The target is an ABM domain-containing protein: MAKAYLQITLKINAPEREAATKVYTAYKEPFLSGISGAVSKELLVRDEDVQVLHGFTSEADAKAYLESDLFTNDVVVGLKDLLQAEPEIRIYSTF

The starting nanobody, numbered sequentially along its chain: DVQLVESGGGLVQPGGSLRLSCAASESLSSAYFIAWYRQGPGEQRELVAVITRSGGTNYADSVKGRFTISRDNAKNMVYLLMSNLRPEDTAVYYCNRLRSDPWGQGTQVTVSS

This is the structural model for those sequences.
Amino acid sequence: MAKAYLQITLKINAPEREAATKVYTAYKEPFLSGISGAVSKELLVRDEDVQVLHGFTSEADAKAYLESDLFTNDVVVGLKDLLQAEPEIRIYSTF
Amino acid sequence: DVQLVESGGGLVQPGGSLRLSCAASESLSSAYFIAWYRQGPGEQRELVAVITRSGGTNYADSVKGRFTISRDNAKNMVYLLMSNLRPEDTAVYYCNRLRSDPWGQGTQVTVSS
Repeated sequence: MAKAYLQITLKINAPEREAATKVYTAYKEPFLSGISGAVSKELLVRDEDVQVLHGFTSEADAKAYLESDLFTNDVVVGLKDLLQAEPEIRIYSTF
Repeated sequence: DVQLVESGGGLVQPGGSLRLSCAASESLSSAYFIAWYRQGPGEQRELVAVITRSGGTNYADSVKGRFTISRDNAKNMVYLLMSNLRPEDTAVYYCNRLRSDPWGQGTQVTVSS
């Protein structure tokens, strides 16, 4: 059974990182408990950006999540004032 | 690389309706998020509505229930149907990818009796 990963990379400047972390924390359990196929959610950080790495049981579930209200509320509503650039969205299947 | 051009603005009475159009220069399939923004006199540009590639939508609280964003990927168009307009909706309206540069000229909406 192939696993899939959704990478959402977010340009967020250092002063806004604490606020972004709070949004991530607020949306983690609703994602894991409420999104079909959701198996993991991690926040990856580096100086240049942050990335929310989402694990799914299938690529189809990752694509469906991107259509969900939870995704829109997390990224568009929760982060809109913190983002410095358009989010980068990539889906990968595991080999 | 998608260029977006706004149109459809005008003068309208309070309580009226207006549909704004956003024409894309090429296929919208590459744009995950298209949004309408507005900027009133002396104000910062604010996000009004967003639509995802698959049709998911979100609205600012100030327009929820009155405005509808839609997209027609076959025609490379995004629309904002504005209903029950109020003087507070007076602004230049812009269509763009989420948090992207550059911005178009926008289209003026004026709600006045």

All structures and binding effects here come from computation, and none was measured.

Suppose the nanobody receives p.Ser54Asn/p.Gly56Ile/p.Asn58Asp in CDR2. Ser54 rests against target Glu67, Gly56 has no steady contact, and Asn58 grazes target Thr72, Asn73 and Val77. Would predicted binding get an upgrade?

Result: No, a predicted downgrade. The mutant has no reliable placement, and no single edit can be blamed. The starting design remains the current lead.

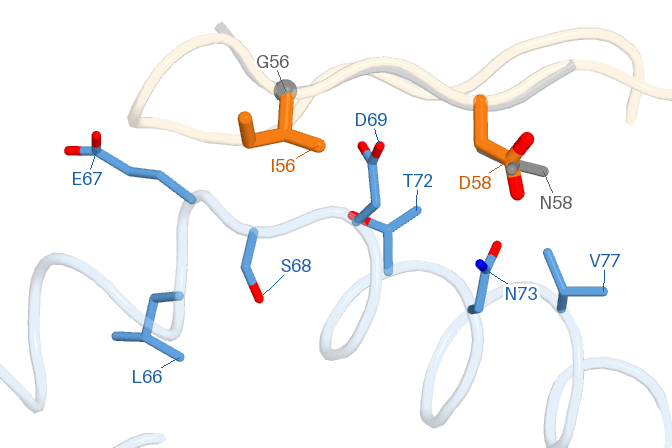
p.Asn58Asp and p.Gly56Ile are overlaid on the lead's pose near target Thr72, Asn73 and Val77, with old side chains gray, new ones orange and target residues blue. Throughout, dashed lines are the polar contacts of just the one model drawn; the discussion ignores those that don't recur across predictions.

Would dropping the lone edit p.Asn58Asp, where the amide only skims the target's helical surface, mean missing a better predicted binder?

Result: No, drop it; predicted binding declines and the pose becomes uncertain. Perhaps the new charge cannot find a partner in this setting.

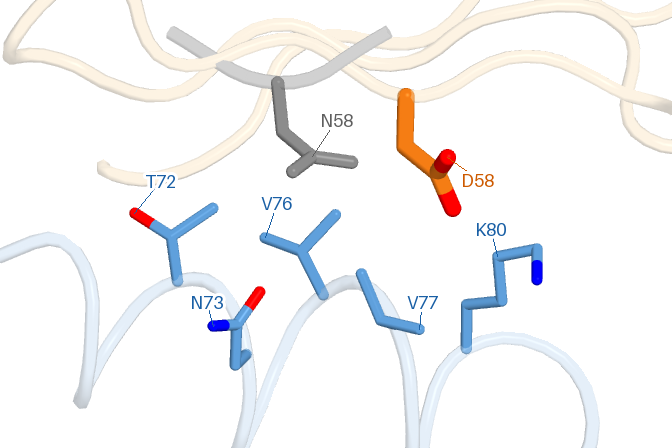
p.Asn58Asp is shown with target Val76, Val77 and Lys80.

In CDR1, Tyr32 lies against target Leu66 and Ile89. Does p.Tyr32Arg do anything to predicted binding?

Result: Yes, it weakens it in the model, leaving no dependable pose. Losing the ring may cost hydrophobic contact that arginine cannot make up for here.

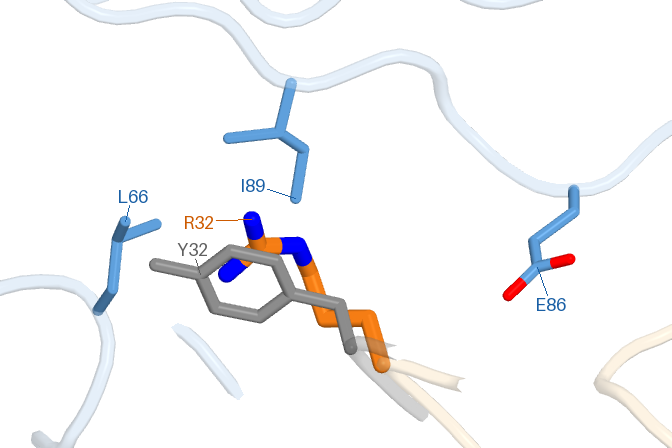
p.Tyr32Arg is shown with target Leu66, Glu86 and Ile89.

In CDR3, Leu98 brushes target Val76 and Glu86. Is predicted binding impaired by p.Leu98Met?

Result: Yes, impaired, with the modelled placement in doubt. Such light contacts do not explain the loss, though flexible methionine might support the loop less well.

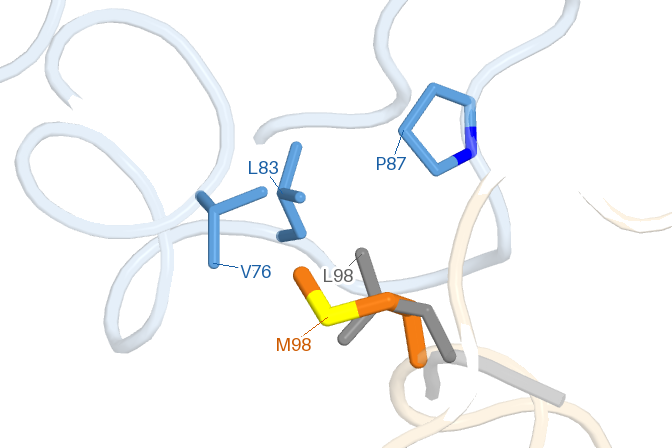
p.Leu98Met is shown with target Val76, Leu83 and Pro87.

CDR2's Thr57 just reaches target Thr72. Which bin suits p.Thr57Arg: predicted stronger, weaker or unchanged?

Result: Essentially no predicted change, so the current lead stays. Arg57 is equally peripheral, which probably explains the tolerance, although neighbouring Asn58 now leans on target Val77.

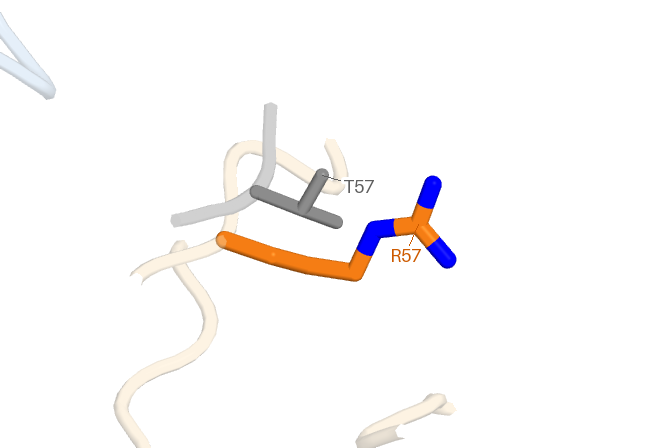
p.Thr57Arg is shown with no target residue close enough to draw.

CDR3's Arg99 rests on target Leu83 and hydrogen-bonds to its backbone. Would swapping in p.Arg99Tyr upgrade predicted binding?

Result: No, a predicted downgrade, without a trustworthy pose. A rigid ring may be unable to follow this target loop as arginine does.

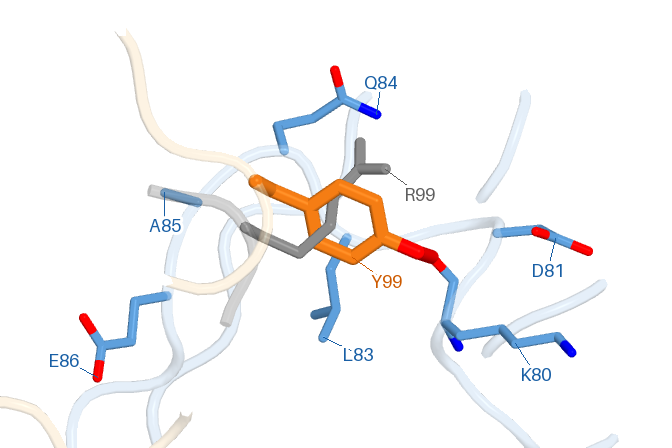
p.Arg99Tyr is shown with target Leu83, Gln84 and Ala85.

Tyr32 contacts target Leu66 and Ile89, CDR2's Thr52 grazes target Leu66 and Thr72, and Asn58 skims the helical surface. Would dropping p.Tyr32Arg/p.Thr52Ala/p.Asn58Asp mean missing a better predicted binder?

Result: Yes, keep it; it is predicted to bind better and becomes the current lead. Arg32 retains the ring's contacts and adds a salt bridge to target Glu67. Asp58 pairs with target Lys80 and lies against Val76 and Val77, while Ala52 makes only faint contact. Nanobody Arg53 also pairs with target Glu67, and Ser54 shifts to a hydrogen bond with target Thr72.

Both charged edits lost on their own, so the combination matters. Smaller alanine might let both salt bridges form, but its effect is never isolated.

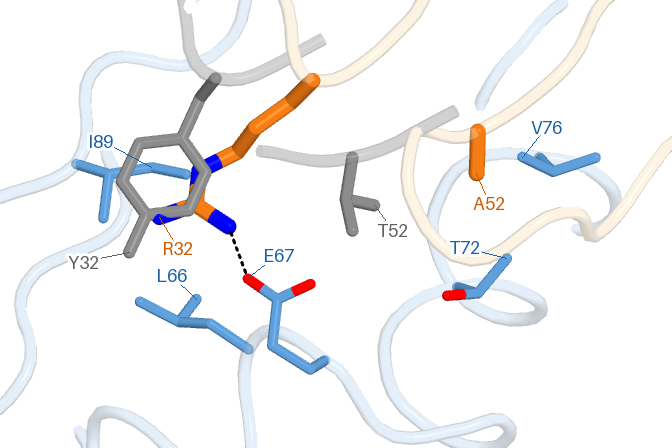
p.Tyr32Arg and p.Thr52Ala are shown with target Leu66, Glu67, Thr72 and Ile89.

CDR2's Val50 sits against target Val76. In CDR3, Arg97 forms a salt bridge with target Glu86, which Ser100 brushes. Does p.Val50Leu/p.Arg97Gly/p.Ser100Ala do anything to predicted binding?

Result: Yes, it greatly weakens it in the model, and no convincing pose emerges. The missing salt bridge is one suspect and crowding by leucine another.

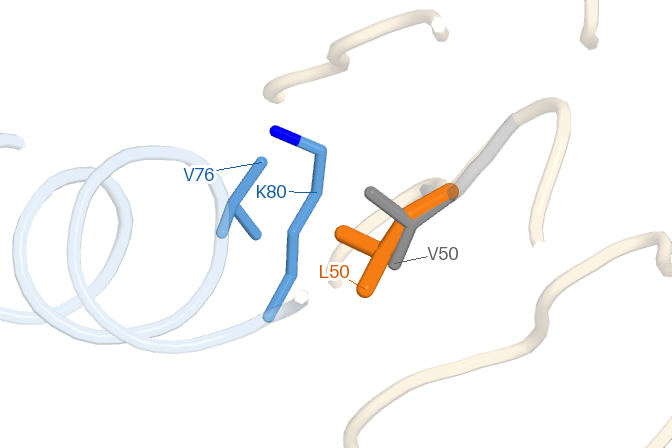
p.Val50Leu is overlaid on the lead's pose beside target Val76 and Lys80.

Arg53 pairs with target Glu67, Leu98 shares a backbone hydrogen bond with target Glu86, and Arg99 holds target Leu83 and Gln84. Is predicted binding impaired by p.Arg53Thr/p.Leu98Thr/p.Arg99Glu?

Result: Yes, severely in the model, with placement unresolved. Glu99 could repel target Glu86, but the three effects cannot be separated.

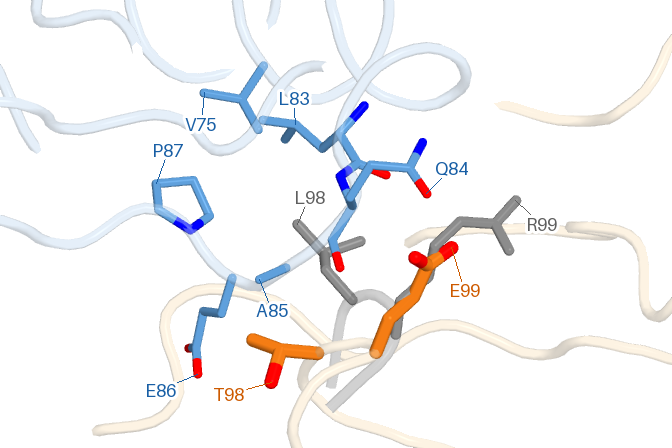
p.Arg99Glu and p.Leu98Thr are overlaid on the lead's pose near target Leu83, Gln84 and Glu86.

Ser100 has only a glancing contact with target Glu86. Does p.Ser100Gly sort as predicted stronger, weaker or unchanged?

Result: A much weaker predicted binder, of uncertain pose. The contact does not account for this; glycine may make CDR3 too floppy.

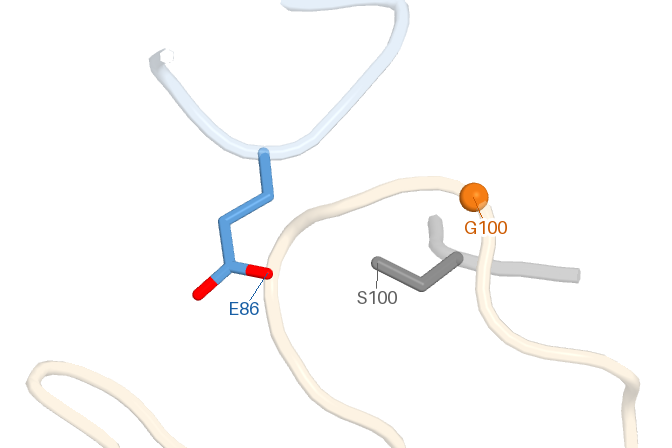
p.Ser100Gly is overlaid on the lead's pose beside target Glu86.

Gly56 now comes just within reach of target Thr72. Suppose p.Gly56Ile goes in alone: is that a predicted upgrade?

Result: Yes, a predicted upgrade, and the new current lead. Ile56 nestles against target Asp69, Thr72 and Asn73, probably covering helical surface that glycine left bare. Nanobody Arg99 gains contact with target Leu83 and Ala85, though Ser54 loses its hydrogen bond.

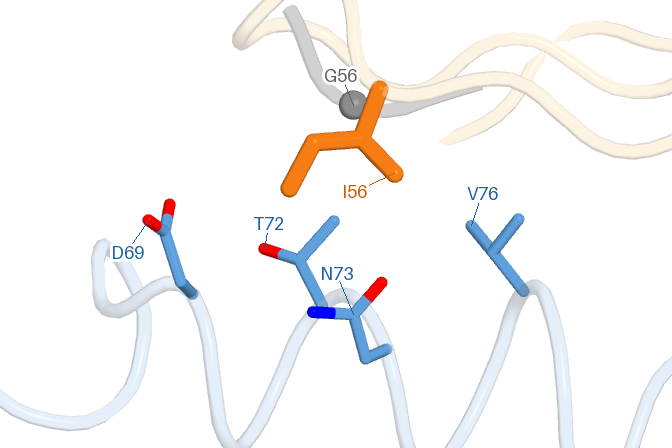
p.Gly56Ile is shown with target Asp69, Thr72, Asn73 and Val76.

Ser54 is left merely brushing target Thr72. Would leaving out p.Ser54Asn mean missing a better predicted binder?

Result: Yes, keep it; predicted binding improves and this mutant becomes the current lead. Asn54 rests on target Thr72 and hydrogen-bonds to it, likely thanks to its longer reach. All the first mutant's edits are now carried forward, in a different background.

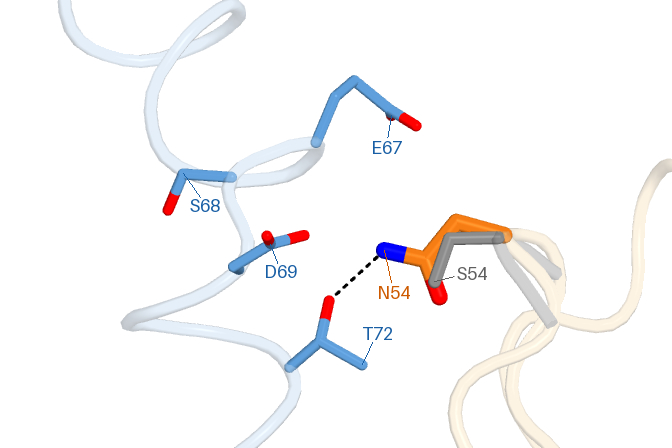
p.Ser54Asn is shown with target Glu67, Asp69 and Thr72.

Arg97 lies along target Glu86 and pairs with its charge. Does p.Arg97Val do anything to predicted binding?

Result: Yes, it weakens it sharply in the model. Short, neutral valine scarcely reaches target Glu86, and the nanobody's Asp58 and Arg99 lose contacts too. The salt bridge appears to be an anchor.

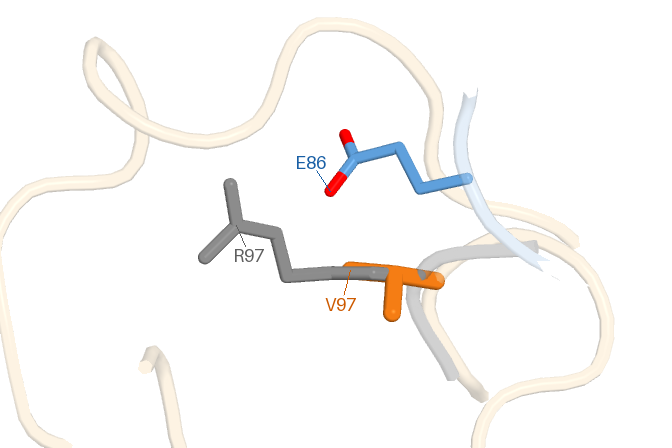
p.Arg97Val is shown with target Glu86.

Arg32 hydrogen-bonds to the backbone of target Leu66, pairs with Glu67 and touches Ile89. Is predicted binding impaired by p.Arg32Leu?

Result: Yes, the predicted loss is large. Leucine can make neither polar bond and only grazes the target, while nanobody Ile56 slips off target Asn73 and Val76. In this background, arginine's polar tip seems to steady the interface.

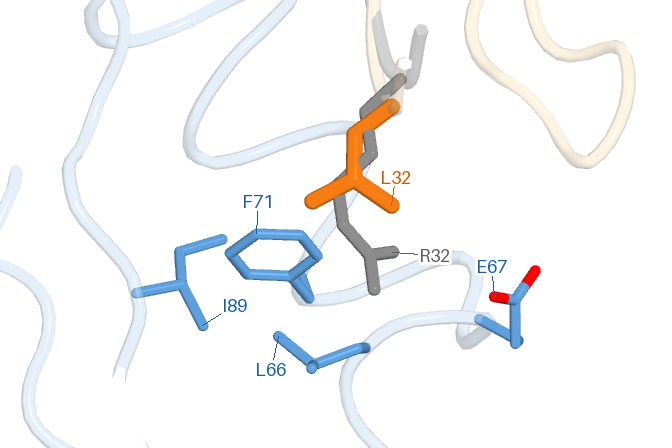
p.Arg32Leu is shown with target Leu66, Glu67, Phe71 and Ile89.

Ala52 skims target Thr72 and Val76, Arg53 pairs with target Glu67, and Asn54 bonds to target Thr72. Where does p.Ala52Ser/p.Arg53Phe/p.Asn54Ser belong: predicted stronger, weaker or unchanged?

Result: A far weaker predicted binder. Ser52 gains contact with target Thr72, but Phe53 and Ser54 keep neither polar interaction, and Leu98 loses its backbone bond. Undoing the favorable Asn54 probably contributes.

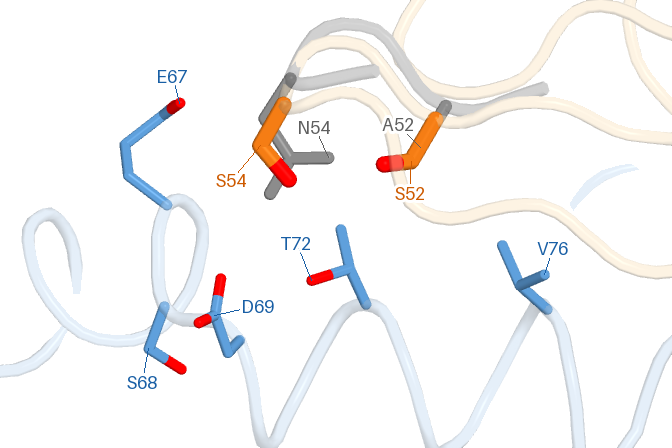
p.Asn54Ser and p.Ala52Ser are shown with target Asp69, Thr72 and Val76.

Arg53 pairs with target Glu67, CDR2's Tyr59 grazes target Lys80, and Leu98 bonds backbone to backbone with target Glu86. Would p.Arg53Asn/p.Tyr59Phe/p.Leu98Ile be a predicted upgrade?

Result: Yes, a predicted upgrade that becomes the current lead. Ile98 keeps the backbone bond and fits against target Leu83, Ala85 and Glu86. Asn53 gives up the salt bridge, Phe59 stays marginal, and Arg99 loses its hydrogen bond. Closer CDR3 packing may outweigh those losses, though no edit is isolated.

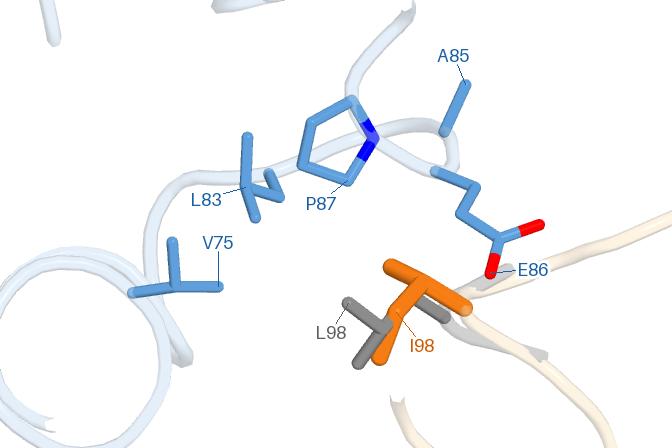
p.Leu98Ile is shown with target Leu83, Ala85 and Glu86.

Arg32 bonds to target Leu66 and Glu67, CDR1's Phe33 covers target Phe71, Val75 and Val76, and Ala52 skims target Thr72 and Val76. Would dropping p.Arg32Leu/p.Phe33Asn/p.Ala52Leu mean missing a better predicted binder?

Result: No, drop it; predicted binding falls steeply and no pose is credible. Leu32 was already costly alone, and polar Asn33 probably suits the hydrophobic patch poorly.

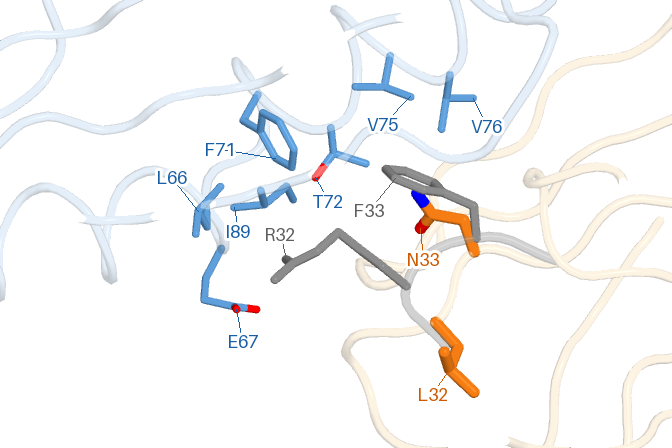
p.Phe33Asn and p.Arg32Leu are overlaid on the lead's pose near target Glu67, Phe71 and Val76.

Phe33 spans target Phe71, Val75 and Val76. Does p.Phe33Leu do anything to predicted binding?

Result: Yes, it weakens it greatly in the model. Leu33 holds only target Val75. Nanobody Arg99 regains its hydrogen bond, but Ile56, Asp58 and Ile98 each lose contact. The patch seems to need the ring's breadth as well as its hydrophobicity.

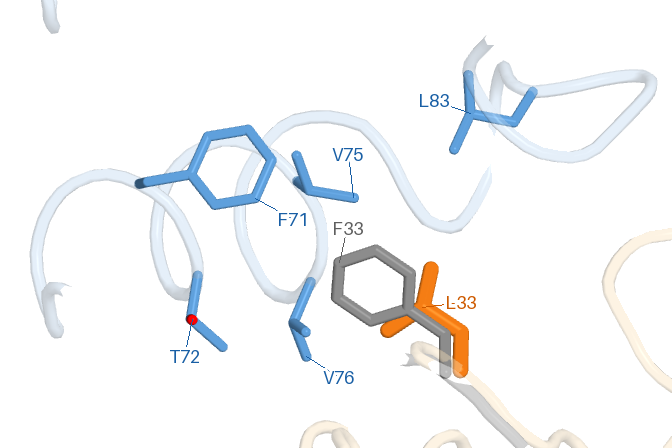
p.Phe33Leu is shown with target Phe71, Val75 and Val76.

The best design overall carries p.Tyr32Arg/p.Thr52Ala/p.Arg53Asn/p.Ser54Asn/p.Gly56Ile/p.Asn58Asp/p.Tyr59Phe/p.Leu98Ile. It has a confidently modelled interface and is predicted to bind far better than the start.

Its sequence: DVQLVESGGGLVQPGGSLRLSCAASESLSSARFIAWYRQGPGEQRELVAVIANNGITDFADSVKGRFTISRDNAKNMVYLLMSNLRPEDTAVYYCNRIRSDPWGQGTQVTVSS

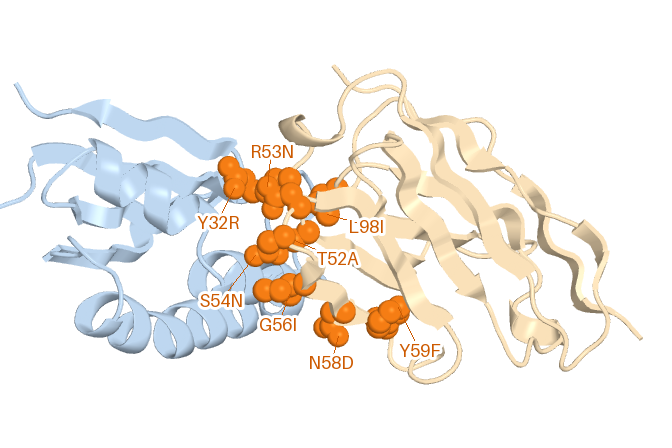
The final complex shows the target in pale blue, the nanobody in pale orange and the changed side chains as orange spheres.

Against this target, the predictions favor a hydrophobic centre ringed by complementary charges. Nanobody Phe33 supplies an aromatic ring for target Phe71, Val75 and Val76, with Val50 and framework Leu47 extending the contact toward target Lys80. Around them, Arg32 pairs with target Glu67, Asp58 with target Lys80, and Arg97 with target Glu86. Arg32 and Asp58 are favored only in combination, having arrived with small Ala52.

With those in place, the predictions favor an amide at nanobody position 54 for target Thr72 and a branched hydrophobe at 56 for the helical surface beside it. Ile98 and Arg99 line the target loop from Leu83 to Glu86, whereas the salt bridge from position 53 appears dispensable.

They disfavor trading Arg32 or Arg97 for short hydrophobes, shrinking Phe33, or placing methionine at 98, tyrosine at 99 or glycine at 100.